# Designing a minibinder against acyl carrier protein

The target was acyl carrier protein from Bacteroidota.

Target sequence: MEKSEVSEKVSQIIVSVVKHERFEMRDDLTAADVDGWDSLTHMTIISEIEEAFDIKFKLKELNKLKNMGSLIDLIQSKLQ

Starting binder sequence: SSPALKAYVENVENLYDIFNYVMALPTKAERLATAKEVKAIADEMPGKRGAVMRLLAKKLVEDVEDE

Folding the sequences together gives this model.
Amino acid sequence: MEKSEVSEKVSQIIVSVVKHERFEMRDDLTAADVDGWDSLTHMTIISEIEEAFDIKFKLKELNKLKNMGSLIDLIQSKLQ
Amino acid sequence: SSPALKAYVENVENLYDIFNYVMALPTKAERLATAKEVKAIADEMPGKRGAVMRLLAKKLVEDVEDE
């Protein structure tokens, strides 16, 4: 799956959870940049990503995430 | 079972702090026992925080079991 397709699906999931579109998909985007993205909604976003891509994350992998770029890279690694 | 652990789980702001706390315990047996206690606490928590905590606790137990 192309990176741009993964990025678009992730963007749609974030919007569905935080209920607004006031952010831009960039590799350096962090949860702090997105209103409504906190520790609780973070786990909801992760769960919805797992369902959307039919993948599973370990907590140790999630704990290492730095930004959107690392999240998309992790998703792509699970799809291969 | 631990009142201190229950208060911590119910009040922690950054949920990944729970993961770091458990993984810092010195033995797998302690990590697994504590992860299961977190799950038991989460199973009784109401609302959205409870639902999210159950998701985290399930992953925490799985991570420790996979060590």

All structures and binding outcomes described here were predicted by computer, not measured.

1. The first variant, V52F in binder helix 4, ranked far worse than the template (the best design so far, here the starting sequence). Val52 had rested against target Leu40 and Met43, whereas the variant could not be placed reliably on the target. The aromatic ring was probably too large for the space.

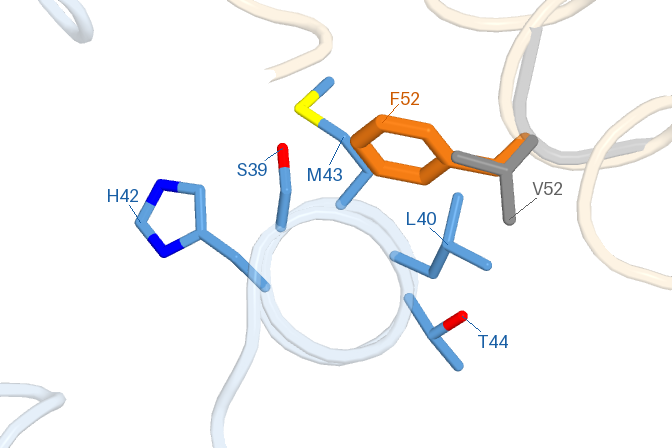
V52F laid onto the template's pose, with the old side chain gray, the new one orange, and target residues including Leu40 and Met43 blue. Only one of the repeated predictions is pictured each time, with dashes for its possible hydrogen bonds; the description keeps to bonds found in a majority of the models.

2. The change L15S, in helix 2, was predicted to diminish binding. Leu15 had touched target Leu40 and made a backbone hydrogen bond to target Ser39. Serine held neither contact, although binder Asp66 gained a salt bridge to target Lys58. A small polar side chain seemed a poor partner for Leu40.

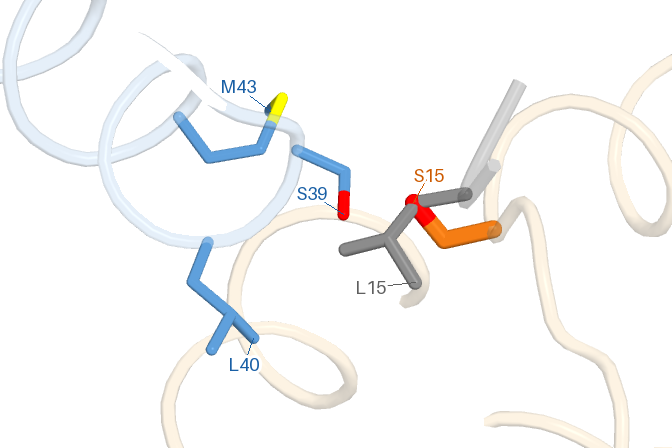
L15S beside target Ser39, Leu40 and Met43.

3. F19W, also in helix 2, was predicted to be harmless but brought no gain, so Phe19 stayed. Both rings lay against target Leu59, Lys60 and Asn63, suggesting that either could cover this patch. Binder Asp66 again picked up a salt bridge to target Lys58.

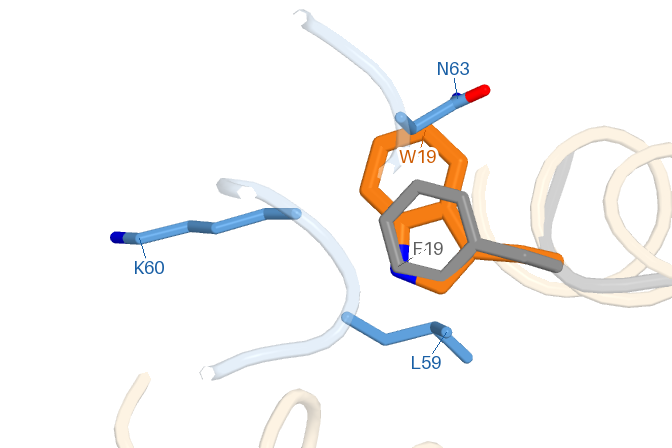
F19W with target Leu59, Lys60 and Asn63.

4. With K59Y in helix 4, the variant scored far below the template. Lys59 had formed a salt bridge with target Glu50, hydrogen-bonded to the backbone of Phe57, and touched Leu59 and Leu62. Tyrosine met target Met43 and Leu59 and hydrogen-bonded to Glu50. Despite new contacts elsewhere, binder Leu15 lost its bond to target Ser39, so the bulky ring may have shifted the binder.

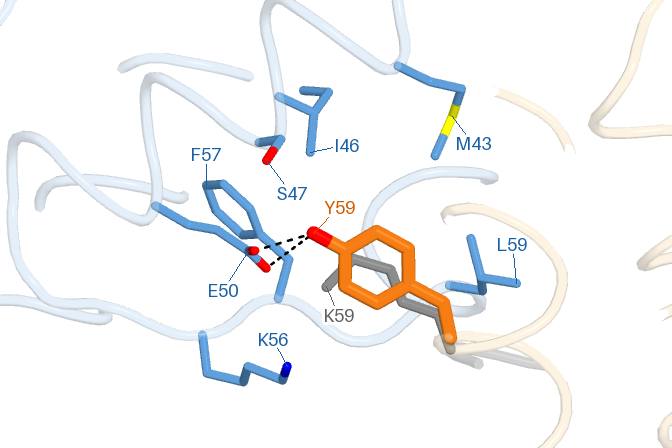
K59Y near target Met43, Glu50, Phe57 and Leu59.

5. N20D in helix 2 ranked about level with the template and was not kept. Aspartate, similar in shape to asparagine, preserved the hydrogen bond to target Asn63, and its charge appeared to be tolerated.

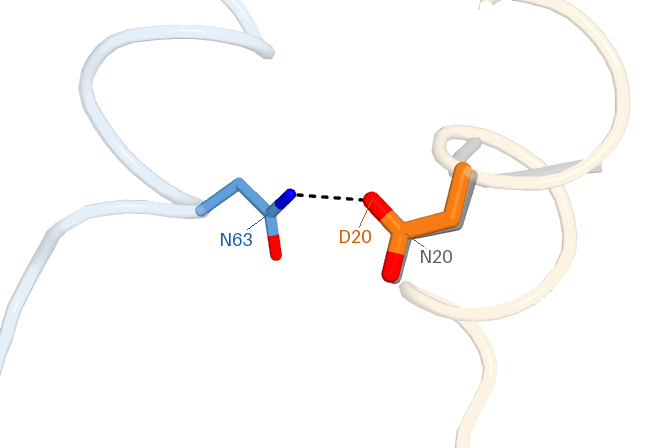
N20D next to target Asn63.

6. The L15F variant scored about the same as the template, which retained Leu15. Phenylalanine maintained the contact with target Leu40 and the backbone bond to Ser39, while binder Leu56 reached target Leu59. A nonpolar ring apparently could do leucine's job here.

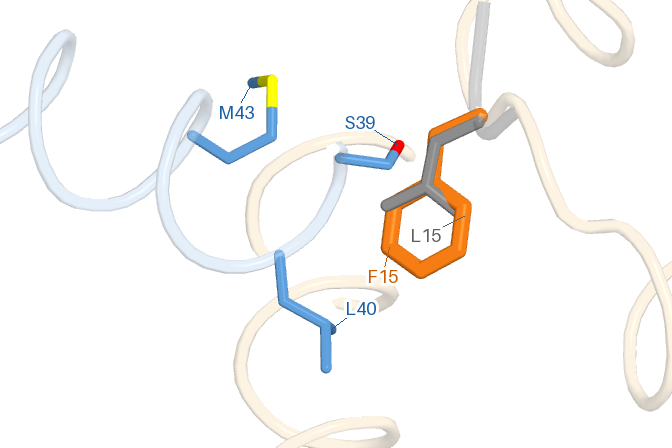
L15F with target Ser39, Leu40 and Met43.

7. V52L was expected to give a weaker binder. Leucine kept valine's partners, target Leu40 and Met43, and added Ser39. However, binder Leu15 lost its bond to Ser39, and binder Tyr16 no longer nestled against target His42 and Leu62. The longer side chain may have propped helix 2 away from the surface.

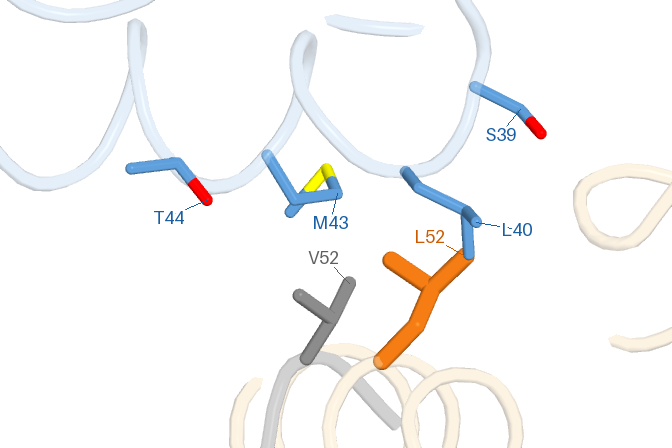
V52L among target Ser39, Leu40, Met43 and Thr44.

8. V52A was predicted to boost binding, and this variant became the template. Alanine still touched target Leu40 and Met43. In addition, binder Leu55 now reached target Ser47, and binder Leu56 met target Met43 and Leu59. Trimming one side chain probably let helix 4 settle closer and engage neighboring residues.

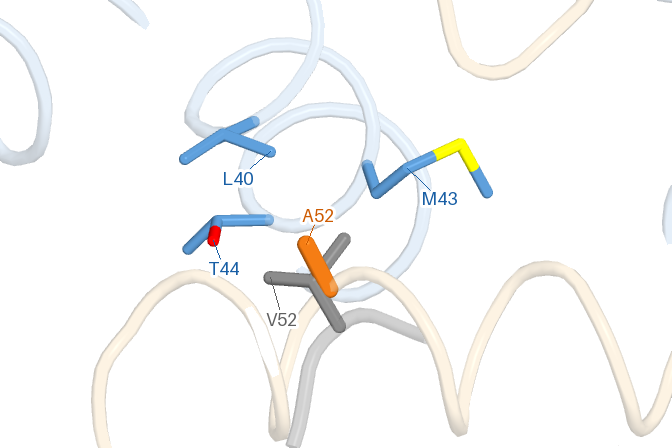
V52A beside target Leu40, Met43 and Thr44.

9. L15Y ranked far worse than the new Ala52 template. The backbone bond to target Ser39 survived, but the contact with Leu40 disappeared. Since phenylalanine had been tolerated, albeit on the earlier template, the likely difficulty was fitting tyrosine's hydroxyl against a nonpolar patch.

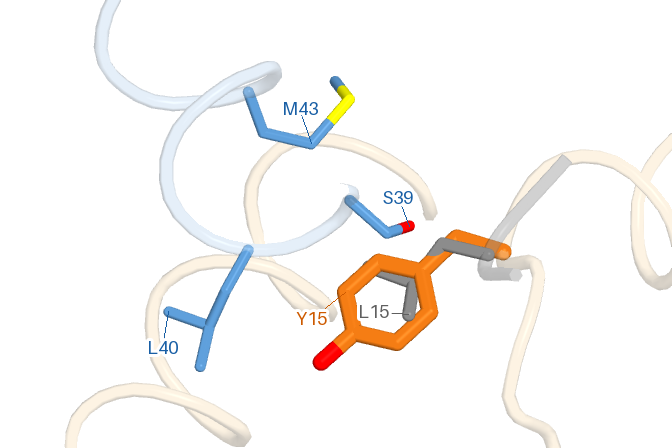
L15Y near target Ser39, Leu40 and Met43.

10. The change L15M was predicted to be harmful. Methionine stayed against target Leu40 but lost the backbone bond to Ser39, while binder Tyr16 gained a contact with target Asn63. Though hydrophobic, the flexible methionine may have anchored the helix less firmly than leucine.

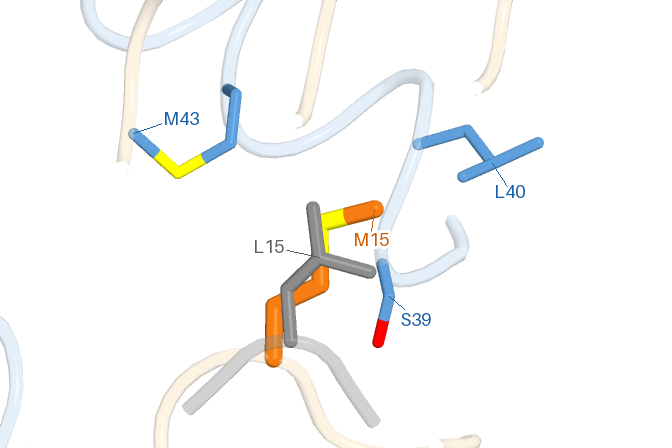
L15M alongside target Ser39, Leu40 and Met43.

11. The K59F variant was expected to be a much weaker binder. Phenylalanine lay against target Met43, Ile46, Glu50 and Leu59, giving up lysine's polar bonds and its contact with target Leu62. Together with the tyrosine result, this suggested that an aromatic ring was too bulky here, however much surface it touched.

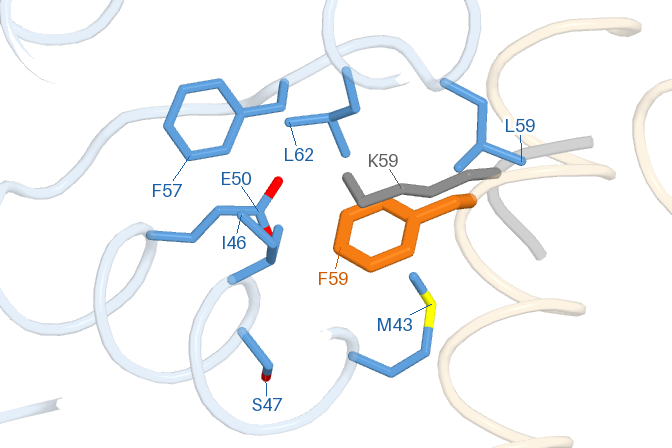
K59F with target Met43, Ile46, Glu50 and Leu59.

12. A52D scored far below the template. Aspartate kept the contacts with target Leu40 and Met43 and added a hydrogen bond to Thr44, but binder Leu15 lost hold of target Ser39 and Leu40. Burying a charge among nonpolar side chains probably cost more than the new bond repaid.

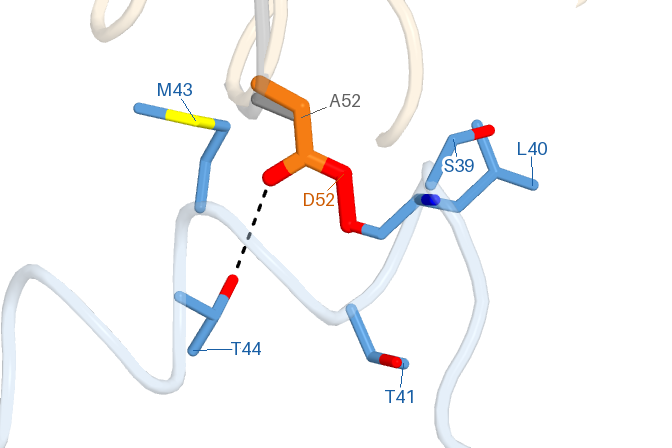
A52D among target Ser39, Leu40, Met43 and Thr44.

13. K59P ranked better and joined V52A in the template. Proline touched only target Leu59, surrendering the bonds to Glu50 and Phe57 and the contact with Leu62. Binder Tyr16 traded target Leu59 for Met43, and binder Asp63 lost its packing against target Leu59 and its bond to the Lys60 backbone. Lysine's salt bridge was thus dispensable in the model. A compact side chain may have fitted better, but the contacts alone did not explain the gain.

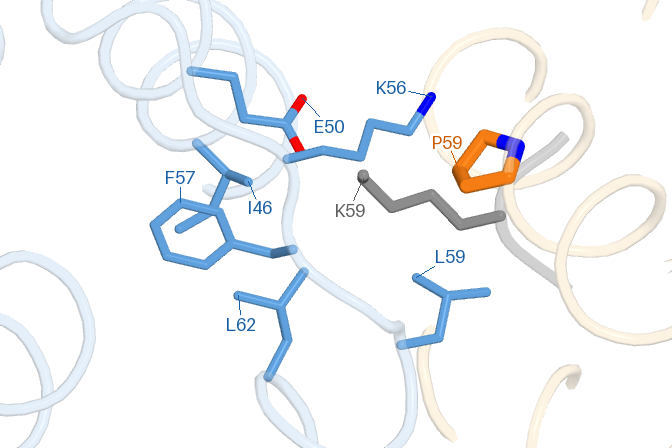
K59P near target Glu50, Phe57, Leu59 and Leu62.

14. Y8F, in helix 1, was predicted to be helpful and was carried forward with V52A and K59P. Neither tyrosine nor phenylalanine touched the target consistently, so the contacts offered no explanation. Removing the hydroxyl might have improved the binder's internal packing.

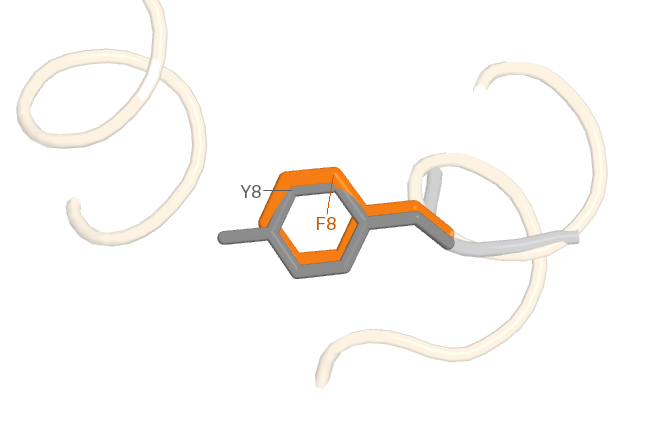
Y8F, with no target residue close enough to be drawn.

15. On this template, L15V was predicted to diminish binding. Valine kept the backbone bond to target Ser39 but touched Met43 instead of Leu40. It may have been too short to reach Leu40, and its branching near the backbone generally suits a helix less well.

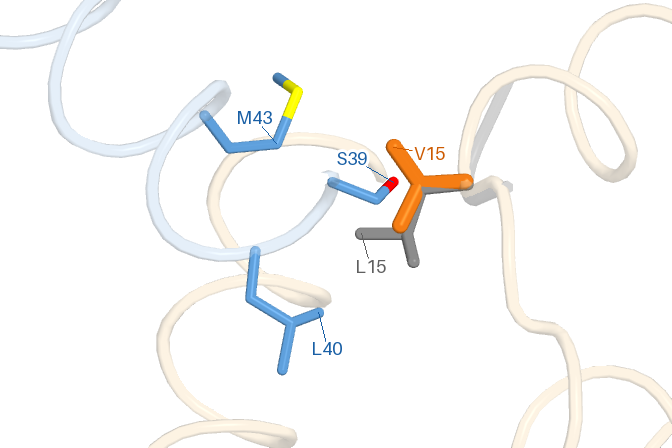
L15V beside target Ser39, Leu40 and Met43.

16. With L55K in helix 4, the variant ranked worse. Leu55 had lain against target Met43 and Ser47, and lysine kept both while adding Thr44. A charged side chain was presumably a poorer cover for the nonpolar Met43, despite its longer reach.

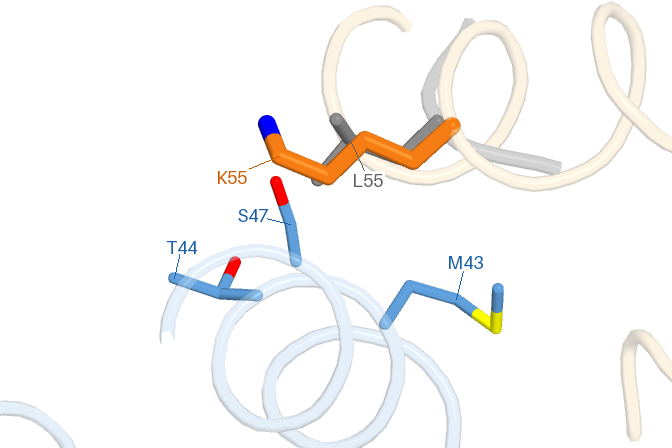
L55K with target Met43, Thr44 and Ser47.

17. L60Y, in the same helix, was predicted to be very harmful. Leu60 had leaned on target Leu59, but with tyrosine no dependable model of the complex emerged. The larger, more polar side chain may have crowded the interface or disturbed the binder's own fold.

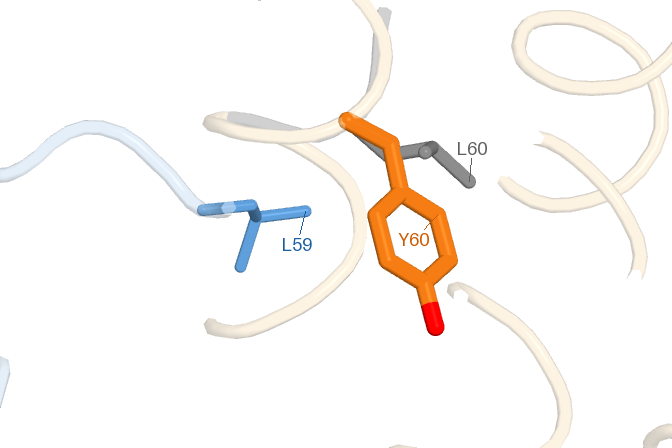
L60Y next to target Leu59.

The best design overall combined Y8F, V52A and K59P. It ranked far better than the starting binder, and its interface was predicted with confidence.

Final binder sequence: SSPALKAFVENVENLYDIFNYVMALPTKAERLATAKEVKAIADEMPGKRGAAMRLLAKPLVEDVEDE

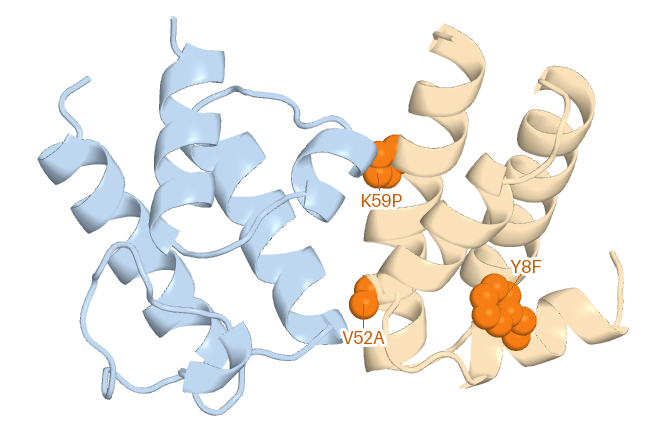
The final complex, with the target pale blue, the binder pale orange, and the side chains changed by Y8F, V52A and K59P as orange spheres.

The predictions favored a binder whose helices 2 and 4 covered the target's nonpolar Leu40, Met43 and Leu59. On helix 2, position 15 did best with leucine or phenylalanine, which preserved both the contact with target Leu40 and the backbone bond to Ser39. Binder Tyr16 hydrogen-bonded to target His42 and lay against Met43, Leu62 and Asn63. Position 19 accepted phenylalanine or tryptophan over target Leu59, Lys60 and Asn63, and position 20 could bond to Asn63 through asparagine or aspartate.

On helix 4, the predictions favored compact side chains at 52 (alanine) and 59 (proline), with leucines at 55, 56 and 60 together covering target Met43 and Leu59. At the margins, binder Arg49 touched target Leu40, Asp63 bonded to the backbone of target Leu59, and Asp66 formed a salt bridge with target Lys58. Away from the interface, phenylalanine was preferred to tyrosine at position 8.

The choices to avoid, by these predictions, were bulk or negative charge at 52, aromatic rings at 59, lysine at 55, tyrosine at 60, and short, polar or flexible side chains at 15. A close fit of both helices appeared to matter more than extra contacts at any single position.